Our starting design was an antibody Fv modelled against the small ribosomal subunit protein uS17 from the TACK group of archaea. All the structures and effects we will see came from a structure prediction model, and real binding may differ.

The target sequence: MSLRKLPDYIVRDVNPPSSECNDKNCPWHGKINLRKGILEGEVISTKMTGTVTVLVEYLLYSKKYNRYERRRSKIHAHLPPCITVKEGDKVRIAEVRRLAKTVSHVVVGTLSKQS

The starting heavy and light chains, each numbered sequentially: VH: QVQLQESGPGLVAPSQSLSITCTVSGFSLINSGDNWVRQPPGKGLEWLGMIDYNGFTEYNSALKSRLSISKDNSKSQVFLKMNSLHTDDTARYYCAREYFSNMAYWGQGTTVTVSS VL: DIVLTQSPASLSASVGETVTITCRASGNIDKLLAWYQQKQGKSPQLLVYYASRLDDGVPSRFSGSGSGTQYSLKINSLQPDDFGSYYCQHYLSNPTFGGGTKLEIK

The two are predicted to dock like this:
Amino acid sequence: MSLRKLPDYIVRDVNPPSSECNDKNCPWHGKINLRKGILEGEVISTKMTGTVTVLVEYLLYSKKYNRYERRRSKIHAHLPPCITVKEGDKVRIAEVRRLAKTVSHVVVGTLSKQS
Amino acid sequence: QVQLQESGPGLVAPSQSLSITCTVSGFSLINSGDNWVRQPPGKGLEWLGMIDYNGFTEYNSALKSRLSISKDNSKSQVFLKMNSLHTDDTARYYCAREYFSNMAYWGQGTTVTVSS
Amino acid sequence: DIVLTQSPASLSASVGETVTITCRASGNIDKLLAWYQQKQGKSPQLLVYYASRLDDGVPSRFSGSGSGTQYSLKINSLQPDDFGSYYCQHYLSNPTFGGGTKLEIK
Repeated sequence: MSLRKLPDYIVRDVNPPSSECNDKNCPWHGKINLRKGILEGEVISTKMTGTVTVLVEYLLYSKKYNRYERRRSKIHAHLPPCITVKEGDKVRIAEVRRLAKTVSHVVVGTLSKQS
Repeated sequence: QVQLQESGPGLVAPSQSLSITCTVSGFSLINSGDNWVRQPPGKGLEWLGMIDYNGFTEYNSALKSRLSISKDNSKSQVFLKMNSLHTDDTARYYCAREYFSNMAYWGQGTTVTVSS
Repeated sequence: DIVLTQSPASLSASVGETVTITCRASGNIDKLLAWYQQKQGKSPQLLVYYASRLDDGVPSRFSGSGSGTQYSLKINSLQPDDFGSYYCQHYLSNPTFGGGTKLEIK
């Protein structure tokens, strides 16, 4: 099975999948539509089957102070079977259609720490 | 690898302004911020503020009125300016780069003495 | 703002001992806590993040733990190279540091 050609801003510095899979929700092997919501974060839990919890940083607009504030939040992302992660890994996730009550992102892959 | 080098004036008179430059070399990822932290002699660490790749800034709320952090991405430099200096602003000033929210890379720091 | 209270302020111990340093937060920081080591005359270095994860290259005799408002750093089998100051730091929002713990080797 051939990999999808994905835009550079999605795959830059991302390690490609380690195997092939038949997951329709895989950004590499499936046909799921990736939205513009691209985030990077740290995997803090792999306890759920097929799903990882990713700690991400985002800016929250505060009307009280009329400014953005830096915040951190947990996002649940679908983990394709062709991608292996462990707690502490840095990953890129992409926004997709709602896959479950709390899952609206998919793991694209792990990020390499450059030397 | 990521390396940071602070360059500052050494000695500054009270009521004047402090300007410190942090020169950063090496690779940085999205979600990187550059932080300023100071340490008065014999005392602990105090966070001053940060600037991210896109220019978003945050400051220590107690010092916000005197601080300005800016950068020049083309020169890989981050700047700290502090106005209305007091003698208790004497400290070693560090810049530190984040790796996924944690200050993983630190410069050696530069000592600034505020004295007549 | 979140205040971190670190204890003890100073500690003397012999090589080979196990020591524990504590950090109490004024509100829940949900494991968004890091530990830094600063050897005499050197810059701080990251040791632990997300309360319990060791940064790359940190010896396994260091361990972090805690949740909510209570956190600790444990150093097993203390080595001469572990001498220095230790700081906790939260990153739930604008970071703040604890007051530090100076570890002196007897």

The Fv sat mainly across the target's strands. In heavy CDR-H3, Y99 and F100 lay against target K90 and nearby residues, while E98 formed a salt bridge with target R70. Light L32 and Y91 met target R72, and light CDR-L2 reached target I44 and E87. This design was our first lead.

We began with light R53G, in CDR-L2. The arginine had formed salt bridges with target E42 and E87 and a hydrogen bond to the backbone of target I44. What this replacement did to predicted binding was weaken it greatly. The model could no longer place the Fv reliably. Glycine has no side chain and loosens the backbone, so it may have left this loop without support.

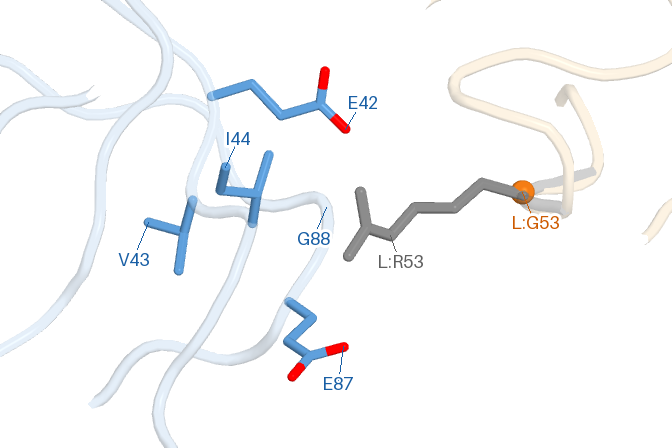
Light R53G laid onto the earlier pose near target E42, I44 and E87, with the old side chain gray, the new residue orange and the target blue. The close-ups each come from a single predicted structure, whose polar contacts are dashed; the text goes by what most predictions agree on, which may be fewer bonds.

Light Y49T changed a framework tyrosine that had rested on target E42. Given this replacement, the Fv was predicted to bind better, and it became the current lead. The threonine only grazed E42, heavy F27 picked up target S115, and heavy S101 lost its hydrogen bond to target E57. Perhaps the smaller side chain eased crowding, though the contacts offered no clear explanation.

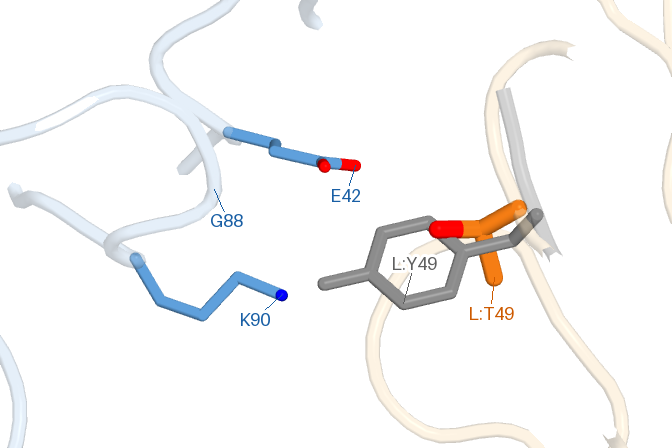
Light Y49T with target E42, G88 and K90.

Next came heavy I30R, in CDR-H1, where isoleucine had leaned on target E40. One would have expected this variant to bind about as tightly as the current lead, which we kept. The arginine did form a salt bridge with E40. Charged groups give up favorable contact with water when they pair, which may have cancelled the gain.

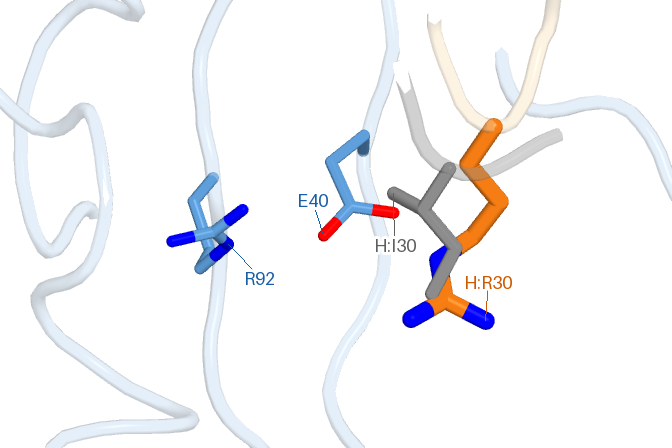
Heavy I30R with target E40 and R92.

Heavy Y99L replaced the CDR-H3 tyrosine that lay against target K90 and K113. Its computed effect was to weaken binding sharply, and we dropped it. Leucine held no lasting contact with the target, and heavy F27 let go of target S115. An aromatic ring offers a broad face to the long lysine side chains, and leucine probably lacked the reach and shape to substitute.

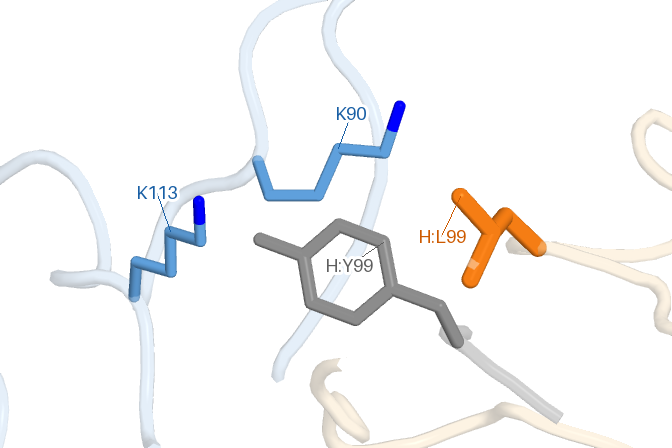
Heavy Y99L with target K90 and K113.

In CDR-L1, light L32F changed a leucine that touched target L55. With this replacement, the Fv was predicted to bind far worse, so the current lead stood. Phenylalanine touched both target L55 and R72, but heavy Y99 lost target K113. The larger ring may have pushed the partners out of their fit.

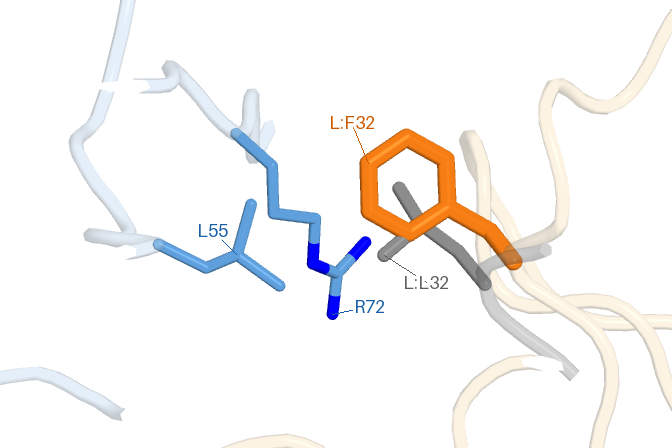
Light L32F with target L55 and R72.

Light Y91G removed a CDR-L3 ring that lay along target R72, at a position whose backbone also hydrogen bonded to that arginine. We would have expected weaker binding than from the current lead, and we set the variant aside. Glycine scarcely reached R72, and the backbone bond was gone. Light L32 now touched R72, but apparently could not make up for the ring.

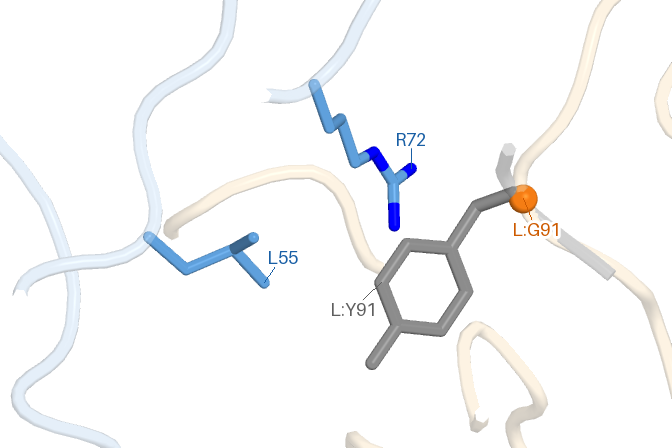
Light Y91G with target L55 and R72.

Heavy S101I replaced a CDR-H3 serine then hydrogen bonded to target R72. What it did in the model was weaken binding, and it was not kept. Isoleucine pressed on target E57, heavy F100 shifted from target E40 toward E42 and L55, and light Y91 lost its packing on R72. A branched, nonpolar group was probably a poor fit for this small space among charges.

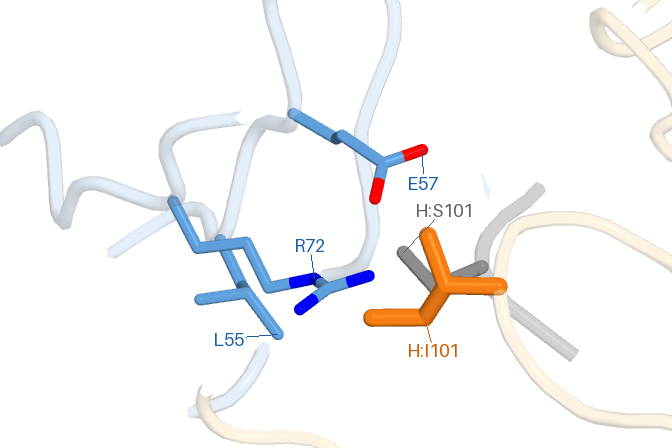
Heavy S101I with target L55, E57 and R72.

We returned to CDR-L2 with light R53I. In the current lead, the arginine rested on target E87 and G88 without its original salt bridges. Given isoleucine, the Fv was predicted to bind better, and this became the current lead. The new side chain settled against target I44 and E87. Light T49 and heavy S101 gained hydrogen bonds to target E42 and E57 respectively, and light D56 paired with target K113. Unlike glycine, isoleucine still covered this patch, and its compact shape may have let its neighbors settle.

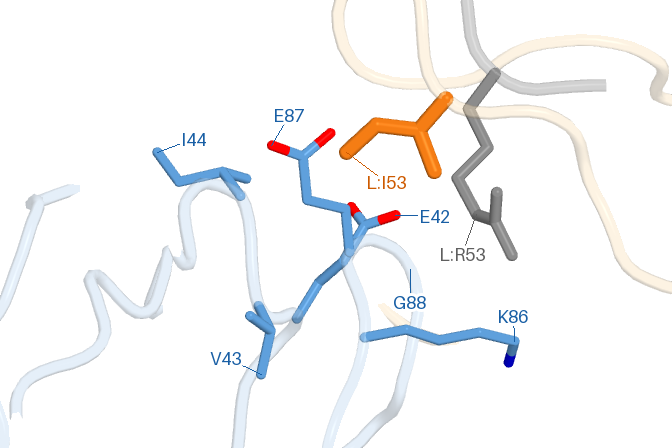
Light R53I with target E42, I44, E87 and G88.

The next design combined heavy Y99W + light L92Y. The tyrosine had lain against target K90 and K113, while the leucine only brushed target R72. One would have expected this pair to bind more tightly than the current lead, and we carried both forward. Tryptophan spread across target K90, L111, S112 and K113, whereas light Y92 merely skimmed target R70 and R72. Heavy E58 gained a salt bridge with target R70, and light D56 switched from target K113 to K86. The broader ring was a plausible cause, but neither replacement was tried alone.

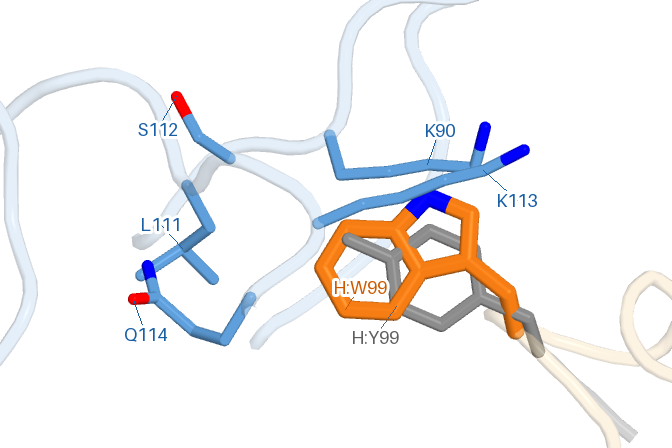
Heavy Y99W with target K90, L111, S112, K113 and Q114.

Light D56E lengthened the aspartate now paired with target K86. What this did to predicted binding was leave it about the same, so we retained aspartate. Glutamate made no persistent target contact, suggesting that the salt bridge had contributed little.

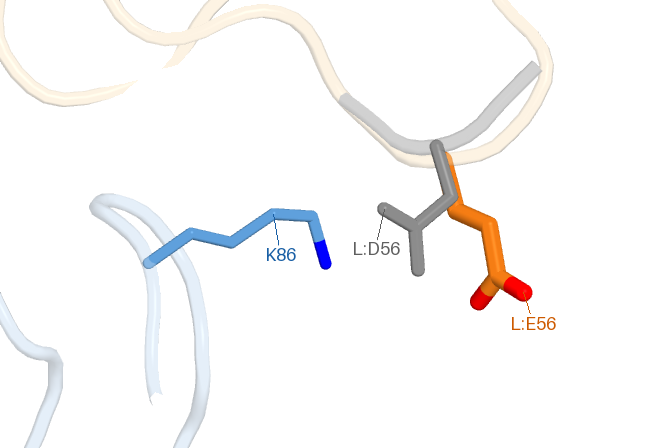
Light D56E with target K86.

Then came light D30P + Y91D. The aspartate had hardly touched target K74, and the tyrosine had held target R72 through its ring and backbone. With both replacements, the Fv was predicted to bind worse, and neither was kept. Proline made no lasting contact. Light D91 preserved the backbone bond and added a salt bridge with R72, while heavy F56 and E58 lost target R70. As with glycine, the missing ring may have mattered, although the proline could also have been responsible.

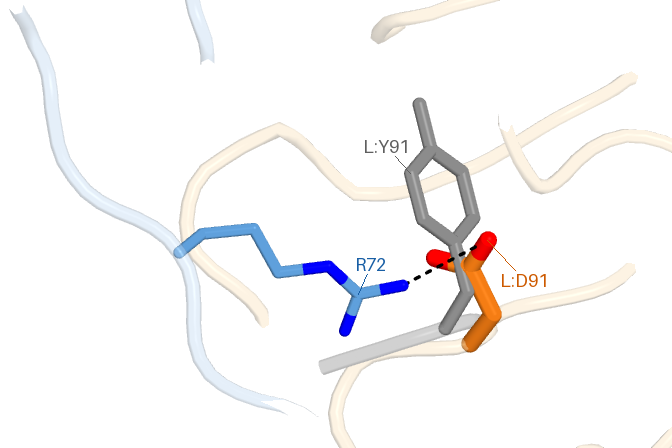
Light Y91D with target R72.

Heavy S101K changed the serine whose hydrogen bond now went to target E57. Compared with the current lead, we would have expected weaker binding, so serine stayed. Lysine lay against E57 but brought its positive charge close to target R70, which lost its contacts with heavy M50, E58 and E98. Like isoleucine, it was probably too large, with repulsion as an added cost.

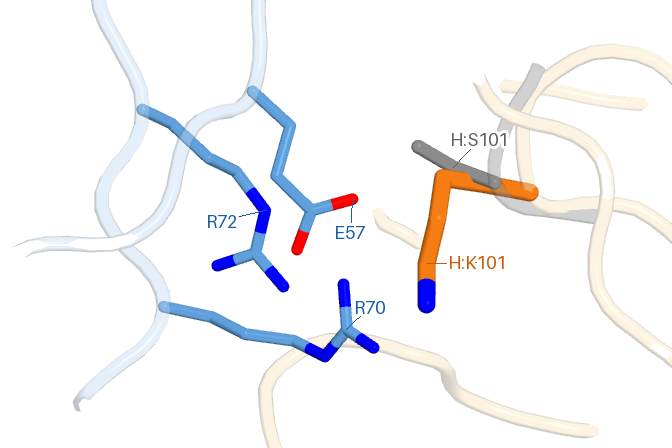
Heavy S101K with target E57, R70 and R72.

In CDR-H2, heavy E58N neutralized a glutamate paired with target R70. Its modelled effect was to leave binding essentially as it was, and the current lead remained. Asparagine only grazed target Y68, and heavy M50 and F56 slipped off R70. The contacts did not reveal why these losses cost so little.

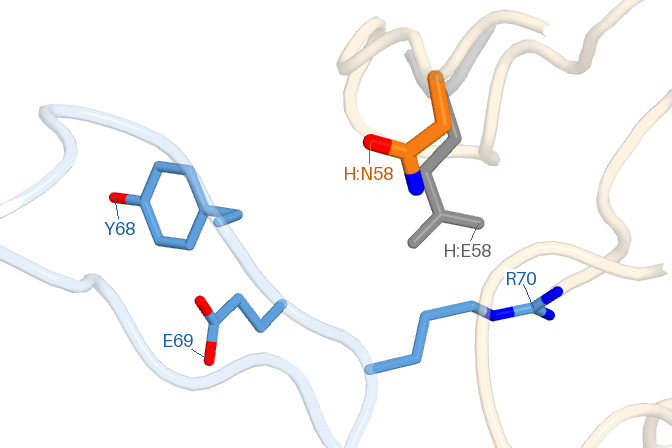
Heavy E58N with target Y68, E69 and R70.

Light I53N put a polar side chain where isoleucine touched target I44, E87 and G88. Given this replacement, the Fv was predicted to bind much the same, so we kept isoleucine. Asparagine gave up I44, stayed against E87 and G88, and hydrogen bonded to target E42. The position seemed to need a compact side chain more than a hydrophobic one.

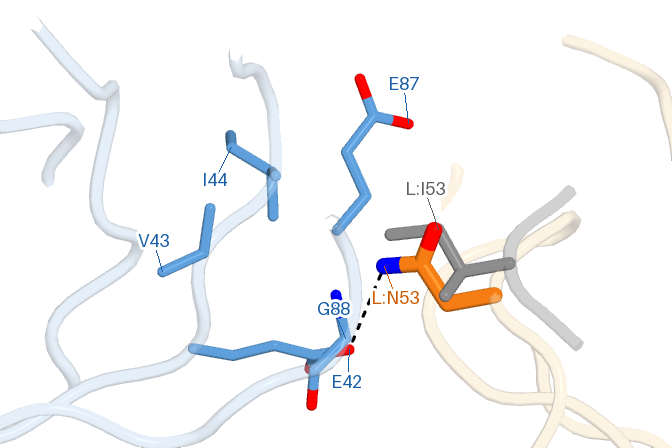
Light I53N with target E42, I44, E87 and G88.

We revisited light L32F, with the leucine now touching both target L55 and R72. One would have expected weaker binding than from the current lead, and leucine was retained. Phenylalanine met the same residues, but heavy F56 and E58 lost target R70. In both backgrounds, then, extra bulk here appeared to disturb heavy chain contacts elsewhere.

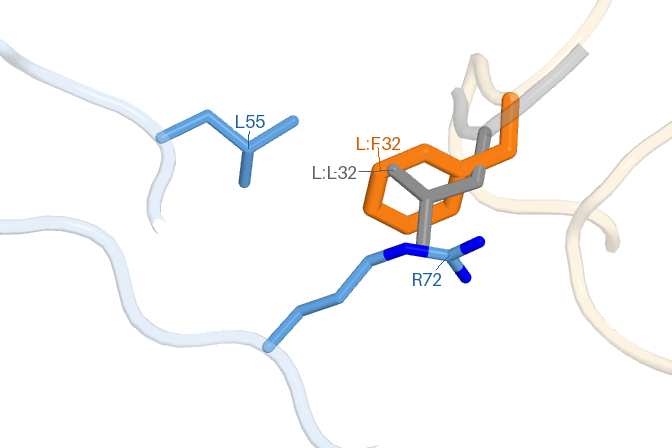
Light L32F with target L55 and R72.

The best design overall carried heavy Y99W and light Y49T + R53I + L92Y. It had a confidently modelled interface and was predicted to bind far better than the start.

Its sequences: VH: QVQLQESGPGLVAPSQSLSITCTVSGFSLINSGDNWVRQPPGKGLEWLGMIDYNGFTEYNSALKSRLSISKDNSKSQVFLKMNSLHTDDTARYYCAREWFSNMAYWGQGTTVTVSS VL: DIVLTQSPASLSASVGETVTITCRASGNIDKLLAWYQQKQGKSPQLLVTYASILDDGVPSRFSGSGSGTQYSLKINSLQPDDFGSYYCQHYYSNPTFGGGTKLEIK

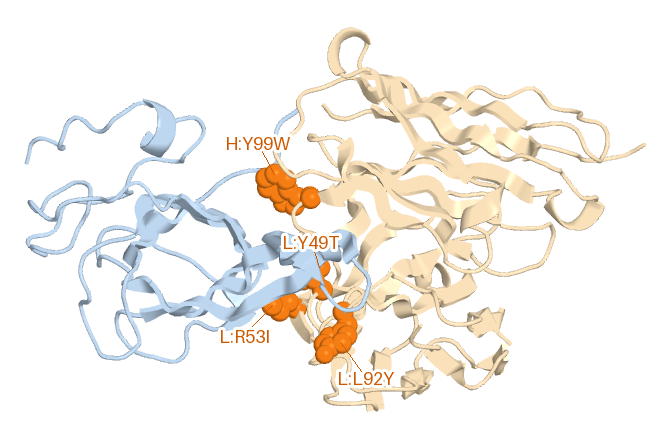
The whole final complex, with the target pale blue, the binder pale orange and side chains that differ from the start as orange spheres.

So what did this target want? The predictions favored a large aromatic at heavy 99, working with heavy F100 over target K90 and the L111 to K113 stretch, and tyrosine at light 91 against target R72. They favored small, polar serine at heavy 101 near target E57, leucine at light 32 against target L55, threonine over tyrosine at light 49, and a compact side chain such as isoleucine or asparagine at light 53. Heavy F56 and E98 met target R70 in both the starting and final designs, but were never varied.

The replacements to avoid, by these predictions, were glycine at light 53 or 91, leucine at heavy 99, and added bulk at light 32 or heavy 101, especially a positive charge near target R70. Adding or removing salt bridges at heavy 30, heavy 58 and light 56 made little computed difference. Even on so charged a surface, the predictions mostly favored side chains of the right size and shape.